# A nanobody interface with a bacterial YhcG N-terminal domain-containing protein

Target sequence: MTKKTQNLHNVDLFQDLSEMIEQSQKQIAKVANSALTLLFWNVGNRISNEILNNERAAYGKQIVATISAQLEANYGRNFTEKNVRRMIQFAEEFPDFQIVVTLSRQLSWSHFFNINHFVSKLKF

Starting nanobody (VHH): QLQLVESGGGLVQAGGSLRLSCTASGSIYTAGWFRQGPGKEREFVAVITRKGGRTYYVDSVKGRFTISRDNAKNTLYLQMNSLKSEDTAVYYCAATDEAARYTTYWGKGTRVTVSS

A model of the two together, with the target as the first chain:
């Protein structure tokens, strides 16, 4: 009786601590993914507004290529021209920021574009 | 202002199905379904975009729920299959107006109760 009871207590302790640790790890990842999604929306929205304010189709094509090259060189693979164009598309599809805040609590960037890459770390 | 009216909610047993409808008074841009369980924050369920009809789902309903739209009828649908008790909530239709895309309009909601 006593040894079974002690073994059950040890299992309960490890399980309780494991659940605590795993919940914290999930929360940290969720916050990071949400912040990246909101960042990417803001980047796309700012570029989209820049294009609209200039009214030239040639300007829009040129500025996206130019700014994405600069962003990628300074901040890494999250800012390839392909991904920056996704940010612009995202901001155009979801123009209400309050909806984006709600969606970002539950969806990562990869969910919106069915992409499989690791964006959990920001590069400084 | 865009008016949105949901229908199709009700009581259903676990494993069952329901189809929600949302009829809009005018053309809709990006639209979706959200839900709020008792004492919980409103959560995203499914969204469908205007261009390309791209769809997004919260992980807990992926494979079970299907969002669709009929633009000729200004109507949004949510087919809910394999319902679970955790799906119990008030379901809200939300949409942006095609002309005024920066503003989201909300329906009054339709209650879905899933019993075990």
């Amino acid at each position: 009786m006593t040894k079974k009871t002690q073994n059950l207590h040890n299992v309960d302790l490890f399980q309780d601590l494991s659940e605590m640790i795993e919940q914290s790890q999930k929360q940290i990842a969720k916050v990071a993914n949400s912040a990246l999604t909101l960042l990417f929306w803001n980047v796309g929205n700012r570029i989209s507004n820049e294009i609209l304010n200039n009214e030239r189709a040639a300007y829009g094509k040129q500025i996206v290529a130019t700014i994405s090259a600069q962003l990628e060189a300074n901040y890494g693979r999250n800012f390839t021209e392909k991904n920056v164009r996704r940010m612009i598309q995202f901001a155009e599809e979801f123009p209400d920021f309050q909806i984006v805040v709600t969606l970002s609590r539950q969806l990562s960037w990869s969910h919106f574009f069915n992409i499989n890459h690791f964006v959990s770390k920001l590069k400084f | 202002q865009l008016q949105l009216v949901e229908s199709g909610g009700g009581l259903v047993q676990a494993g069952g199905s329901l189809r929600l409808s949302c009829t809009a008074s005018g053309s809709i841009y990006t639209a979706g379904w959200f839900r709020q369980g008792p004492g919980k924050e409103r959560e995203f369920v499914a969204v469908i975009t205007r261009k390309g009809g791209r769809t997004y789902y919260v992980d807990s309903v992926k494979g079970r729920f299907t969002i669709s739209r009929d633009n000729a009828k200004n109507t949004l649908y949510l087919q809910m299959n394999s319902l679970k008790s955790e799906d119990t909530a008030v379901y809200y239709c939300a949409a942006t107006d095609e002309a005024a895309r920066y503003t989201t309009y909300w329906g009054k909601g339709t209650r879905v109760t899933v019993s075990s």

The target was a bacterial YhcG N-terminal domain-containing protein, possibly a single domain of it. All structures and outcomes were computed, and none was confirmed by experiment. Numbering is sequential along each chain and follows no antibody scheme.

The largely helical site on the target combined acidic residues (Glu92, Glu93, Asp96) with a mostly nonpolar surface that included Phe94, Pro95, Ile99, Leu103, Leu107, His111 and Phe112. The nanobody met it with framework residues and all three binding loops, CDR1 to CDR3. Each trial was built on and compared with the reference, the best design up to that point.

## The face around target Glu93 and Phe94

Trial 1 combined V47I, Y56D and T103N and ranked far worse than the starting design, yielding no reliable pose. Binder Val47 and Tyr56, which flank CDR2, had both rested on target Phe94. The tyrosine had also met target His111 and Phe112, hydrogen-bonding to the latter's backbone, whereas binder Thr103 only grazed target Asp96. A carboxylate probably suited this aromatic surface poorly, although its effect was not isolated.

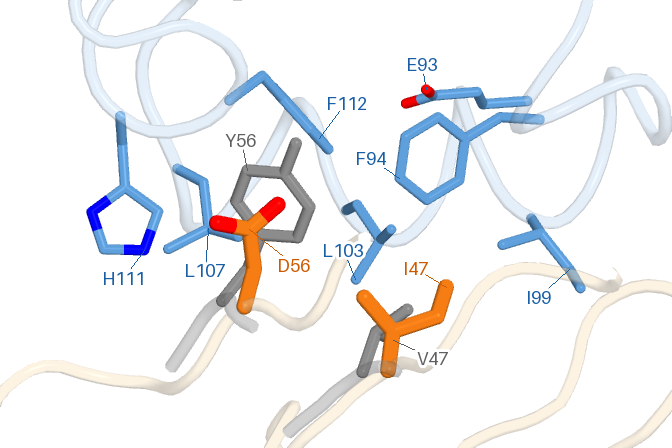
Y56D and V47I near target Phe94, His111 and Phe112, with old side chains gray, new ones orange and target residues blue. Throughout, dashed lines are the polar contacts of just the one model drawn; some don't hold up in repeat predictions, and the text doesn't count them.

In trial 2, K51L, Y56A and T103Q were predicted to be strongly deleterious. The nanobody could not be placed with confidence. Because binder Lys51 and Thr103 had made only marginal contacts, the likeliest cause was alanine at position 56, which could supply neither the tyrosine's packing nor its hydrogen bond.

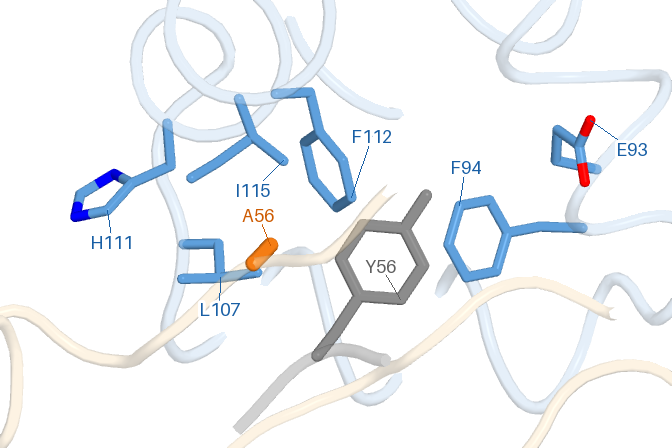
Y56A beside target Phe94, His111 and Phe112.

The single CDR1 substitution T30S ranked worse in trial 3. Binder Thr30 had hydrogen-bonded to the backbone of target Glu93 and lain against target Phe94, but serine merely brushed the glutamate. Binder Tyr56 gained a hydrogen bond to that glutamate, while it and binder Tyr29 and Arg54 each lost some packing. Serine keeps the hydroxyl, so threonine's methyl group may have helped both to pack and to orient it.

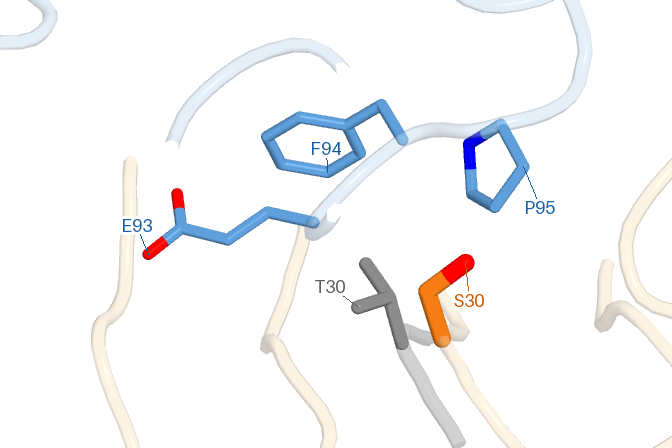
T30S beside target Glu93, Phe94 and Pro95.

The trial 4 variant, carrying T49E, Y56H and T104L, was expected to be a much weaker binder and had no dependable pose. Binder Thr49 had lain against target Glu93 and Phe94, where a glutamate risked charge repulsion. Leucine could not reproduce the side-chain hydrogen bond from binder Thr104 to target Asp96, and histidine shortened the reach of binder position 56. Any of these could have contributed.

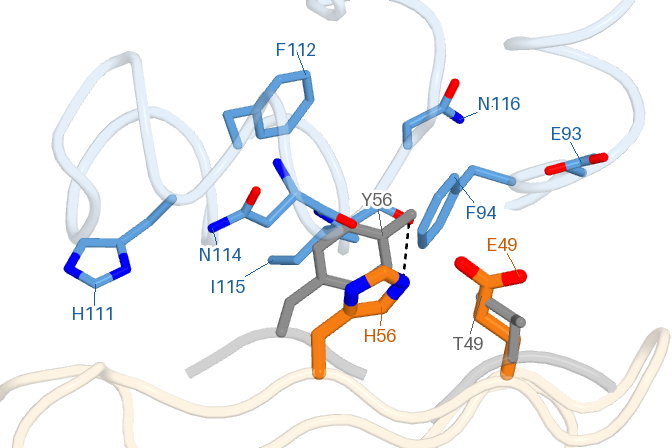
Y56H and T49E near target Glu93, Phe94 and Phe112.

Trial 5 introduced R54H, Y102H and T103I and ranked worse, with the binding geometry left uncertain. Binder Arg54 had formed a salt bridge with target Glu93, hydrogen-bonded to the backbone of target Phe112 and leaned on target Phe113. Histidine, shorter and mostly uncharged, was unlikely to do all this, though the CDR3 changes near target Pro95 and Asp96 may also have mattered.

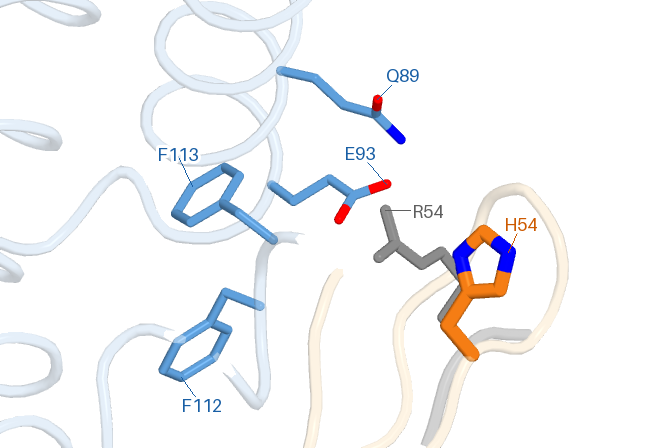
R54H near target Glu93, Phe112 and Phe113.

## The rim at target Gln89, Glu92 and Pro95

Y102L, in trial 6, was predicted to be neutral and was not carried forward. Leucine sat against target Pro95 as tyrosine had, and only the packing of binder Val58 against target Gln106 disappeared. The proline contact apparently did not require an aromatic ring.

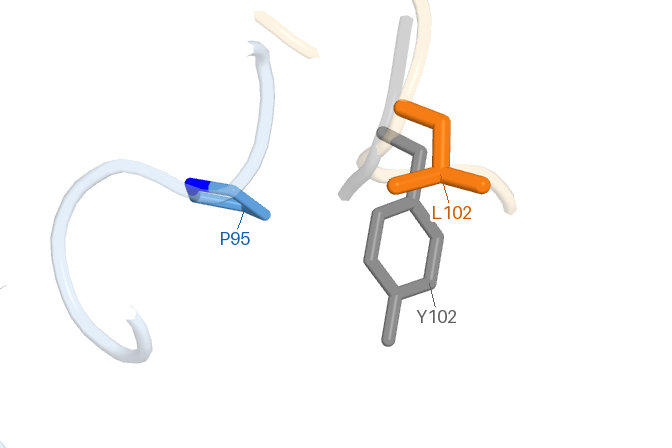
Y102L beside target Pro95.

With Y29K, R54V and R101Y, the trial 7 design was predicted to bind far more weakly, and no credible complex emerged. Binder Tyr29 had hydrogen-bonded to the backbone of target Glu92 and covered target Glu93, the salt-bridge partner of binder Arg54. Disturbing both neighbors of that glutamate plausibly cost more than replacing binder Arg101, which scarcely reached the target.

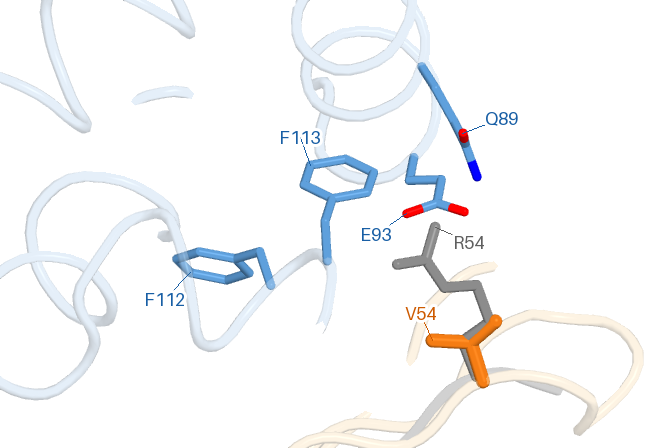
R54V laid onto the earlier design's pose, near target Glu93, Phe112 and Phe113.

In trial 8, G52R ranked better and became the reference. Binder Gly52 in CDR2 had made no consistent contact, whereas arginine lay against target Gln89, and neighboring binder Lys51 gained a salt bridge with target Glu92. Binder Arg54 lost its packing against target Phe113, and binder Asp59 its hydrogen bond to target His111. Added reach and positive charge beside the acidic patch seemingly outweighed those losses.

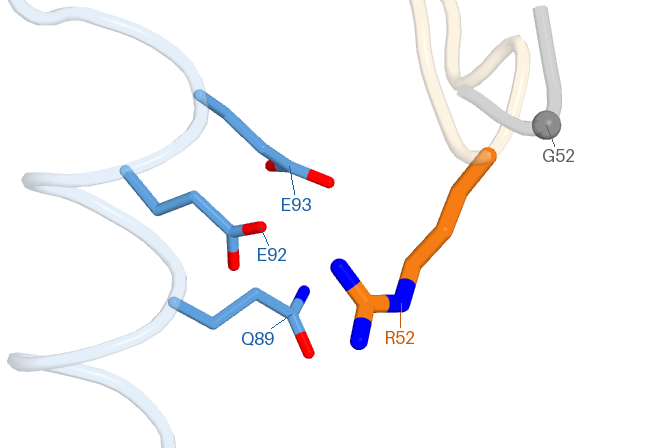
G52R near target Gln89, Glu92 and Glu93.

## The aromatic surface at target Phe94 and Phe112

T49I, R52K and Y56P together ranked far worse than the new reference in trial 9, leaving no trustworthy pose. Binder Tyr56 had been in contact with target Phe94, Phe112 and Ile115. Proline removed its aromatic ring and hydroxyl and may have distorted the strand. The accompanying substitutions altered side chains facing target Gln89, Glu93 and Phe94, so the cause remained ambiguous.

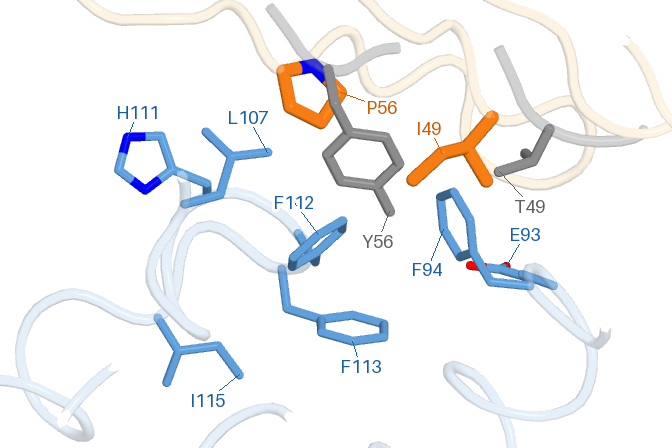
Y56P and T49I near target Glu93, Phe94 and Phe112.

Trial 10 applied Y29V, V47Y and Y56R, a set predicted to be highly deleterious. The complex was too uncertain for new contacts to be read. Tyrosine may have been too bulky where binder Val47 met target Phe94, while arginine brought charge to the same nonpolar surface. Valine also lacked the hydroxyl with which binder Tyr29 could bond to the target backbone.

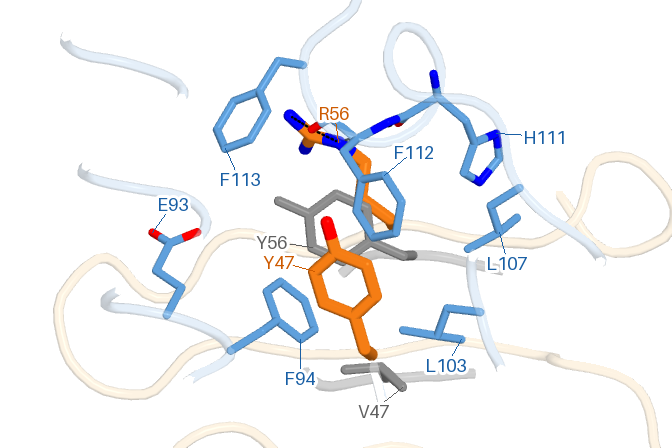
Y56R and V47Y near target Phe94, Leu107 and Phe112.

## The target segment from Glu92 to Ile99

T96I alone ranked worse in trial 11. Binder Thr96, at the base of CDR3, had only skimmed target Pro95, whereas isoleucine pressed against both target Pro95 and Asp96. The added contact did not explain the decline.

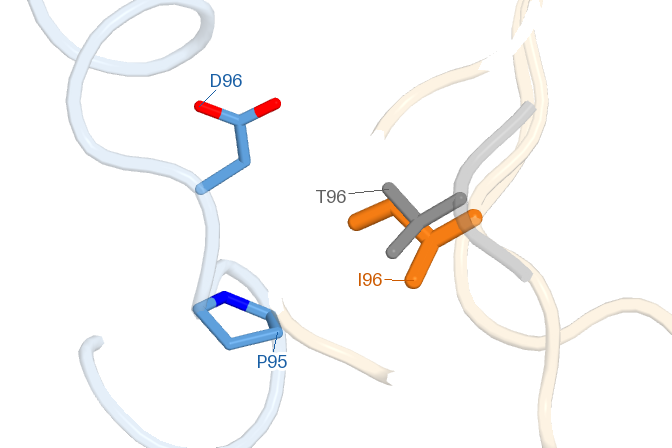
T96I beside target Pro95 and Asp96.

Much weaker binding was predicted for R52L, R54H and T104R in trial 12, which gave no reliable pose. Binder Thr104 had held target Asp96 through backbone and side-chain hydrogen bonds while touching target Ile99. Arginine may have been too long for that arrangement despite its complementary charge. The variant also gave up two CDR2 arginines, although binder Arg54 made only light contacts in this reference.

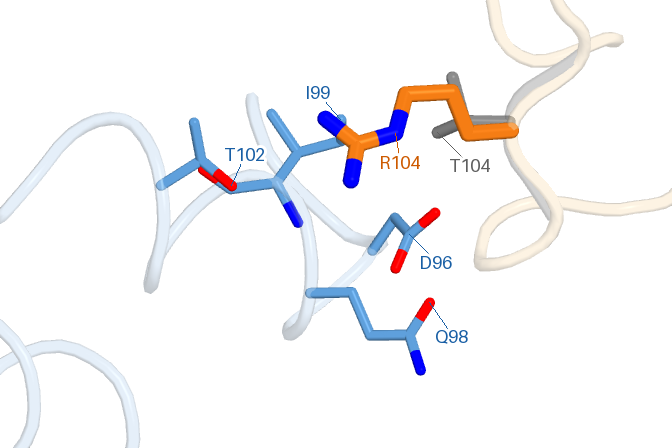
T104R laid onto the earlier design's pose, near target Asp96 and Ile99.

Trial 13, with T30K, T55Q and T96L, ranked far worse and could not be confidently positioned. Binder Thr55 and Thr96 had been peripheral, but binder Thr30 had fitted closely against target Phe94 and the backbone of target Glu93. A long, flexible lysine probably could not take its place.

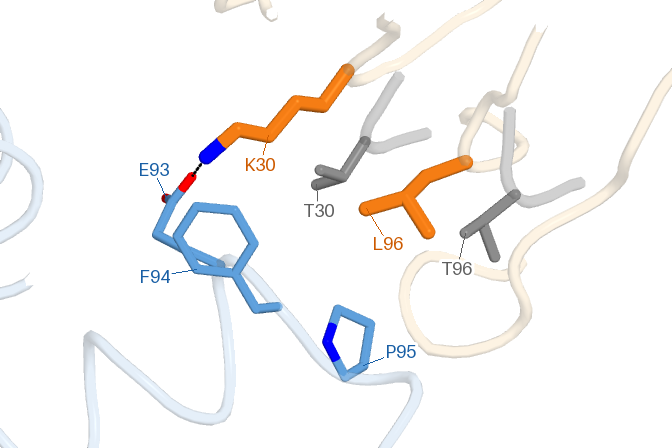
T30K and T96L near target Glu93, Phe94 and Pro95.

The combination of T30S, K51R and Y102T in trial 14 was expected to give a weaker binder. This time binder Ser30 kept threonine's contacts, binder Arg51 preserved the salt bridge with target Glu92, and binder Thr102 rested on target Pro95. These contacts offered no clear explanation, though the result agreed with that of T30S alone.

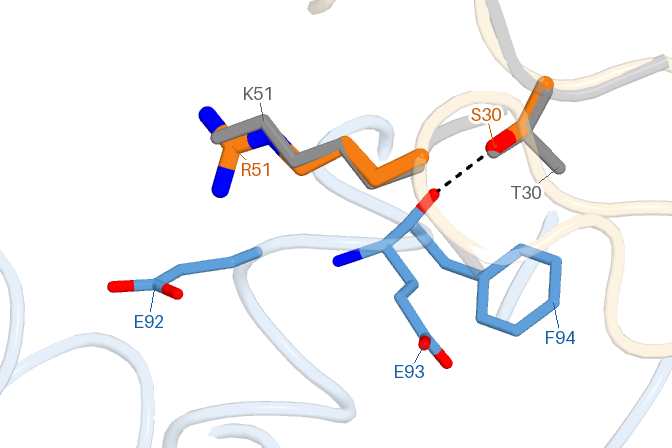
T30S and K51R near target Glu92, Glu93 and Phe94.

## The binder's CDR2 region and CDR3

Trial 15 combined Y56V, T96I and Y102S, was predicted to be beneficial, and supplied the next reference. Binder Val56 lay against target His111 and Phe112 without tyrosine's hydrogen bond, binder Ile96 met target Pro95, and binder Ser102 grazed target Asp96. Binder Arg54 regained its packing against target Phe113, and binder Asp59 its hydrogen bond to target His111. Binder Phe34 shifted from target Thr102 to Leu103, and some framework contacts with target Gln106 were lost.

A compact hydrophobic residue at binder position 56 may have let its neighbors settle differently. No single substitution could be credited, however, and T96I on its own had ranked worse.

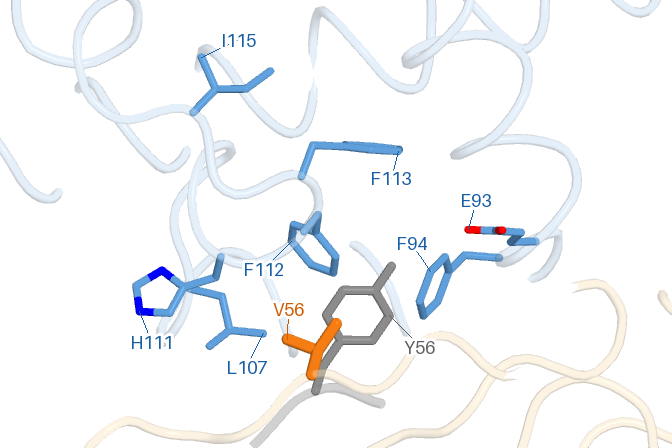
Y56V near target Phe94, His111 and Phe112.

In trial 16, T49P, R101Y and S102A ranked far worse, and no convincing pose was found. Binder Arg101 and Ser102 had hardly engaged the target, whereas binder Thr49 had sat against target Glu93 and Phe94. Proline there may have reshaped the start of CDR2.

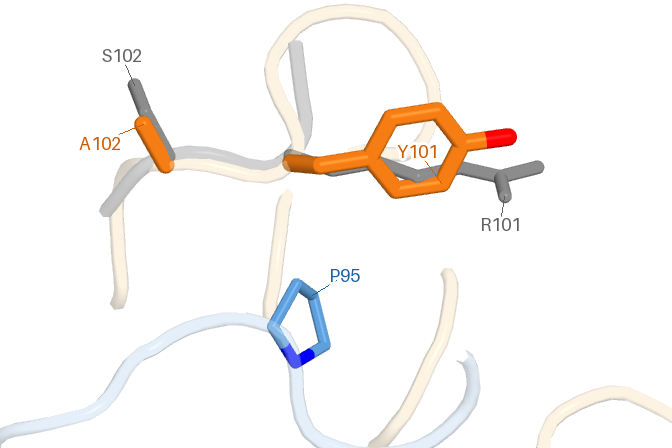
S102A and R101Y laid onto the earlier design's pose, near target Pro95.

The trial 17 design, with R50G, G53D and A100E, was predicted to bind more tightly and replaced the reference. None of these binder positions made a persistent target contact before or after, so contacts did not account for the gain. An indirect effect on loop shape was possible. Notably, the binder became more negative overall despite facing an acidic patch.

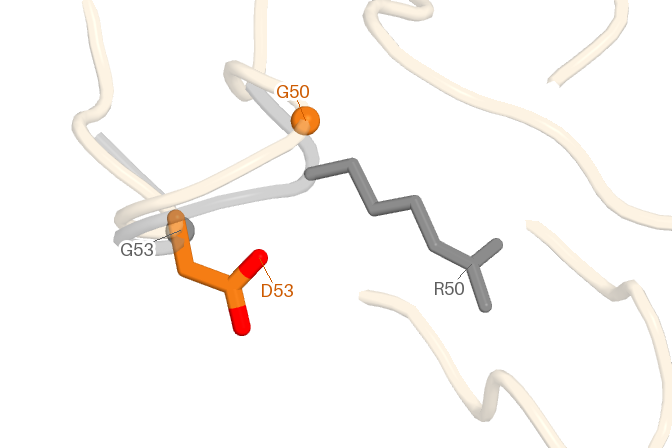
R50G and G53D, with no target residue close enough to be drawn.

R52D, V56Y and A99G were predicted to be strongly deleterious in trial 18. Where binder Arg52 had met target Gln89, aspartate placed a negative charge near target Glu93, which lost its salt bridge with binder Arg54. Binder Tyr56 contacted target Leu107 instead of His111 and Phe112, and binder Asp59 lost its hydrogen bond. Binder position 99 still made no lasting contact. New contacts, including a backbone hydrogen bond from binder Gly50 to target Glu93, evidently did not compensate.

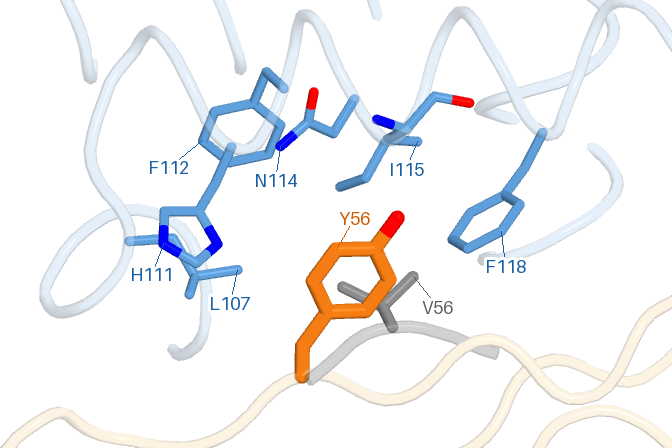
V56Y near target Leu107, His111 and Phe112.

Trial 19 paired Y29F with R52D and V56Y and also ranked far worse. Binder Phe29, lacking the hydroxyl, lost the hydrogen bond to the backbone of target Glu92. Binder Tyr56 recovered its original aromatic contacts and hydrogen bond, yet binder Asp52 again approached target Glu93, and the same salt bridge and binder Asp59 hydrogen bond were absent. Charge repulsion was therefore a plausible shared cause, although R52D was never separated from V56Y.

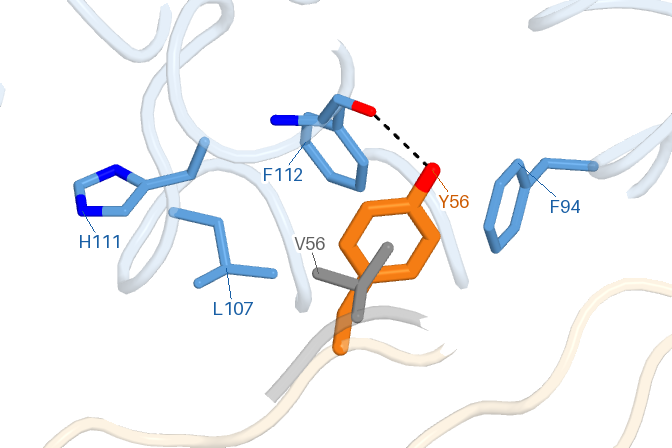
V56Y among target Phe94, Leu107, His111 and Phe112.

## The whole interface

The best design came from trial 17 and ranked far better than the start, with a confidently predicted interface. It carried R50G, G52R, G53D, Y56V, T96I, A100E and Y102S.

Final sequence: QLQLVESGGGLVQAGGSLRLSCTASGSIYTAGWFRQGPGKEREFVAVITGKRDRTVYVDSVKGRFTISRDNAKNTLYLQMNSLKSEDTAVYYCAAIDEAERSTTYWGKGTRVTVSS

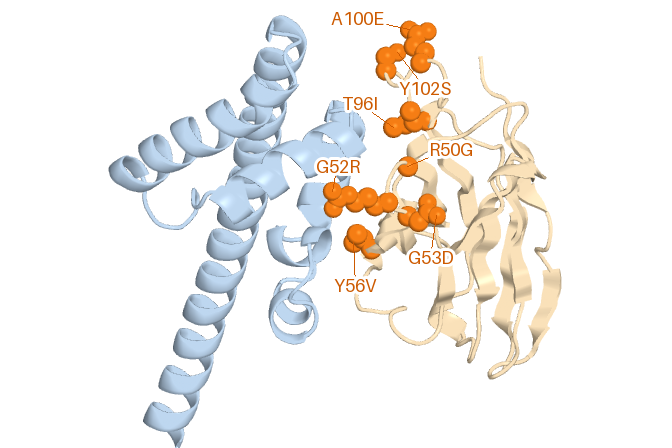
The final complex, with the target pale blue, the binder pale orange and side chains that differ from the start shown as orange spheres.

The predictions favored a binder that gripped the target's Glu92 to Asp96 segment with hydrogen bonds and close packing. Binder Tyr29 and Thr30 bonded to its backbone, binder Thr104 held target Asp96, and compact binder Val47 and Thr49 covered target Phe94. Long, positive side chains suited binder positions 52 and 54, facing target Gln89 and Glu93, and the placement of charge appeared to matter more than its total. Single substitutions directly supported only threonine at binder position 30 and arginine at 52 among these preferences.

On the nonpolar surface, binder Phe34 and Phe44 covered target Leu103, with the latter also reaching target Leu107. Binder position 56 accommodated valine, or tyrosine in earlier designs, against target Phe112, while binder Asp59 bonded to target His111. Binder position 102 needed no aromatic ring. The predictions disfavored combinations that put acidic residues at binder positions 49 or 52, proline at 49 or 56, alanine, histidine or a charged residue at 56, or larger side chains at 30, 47 or 104.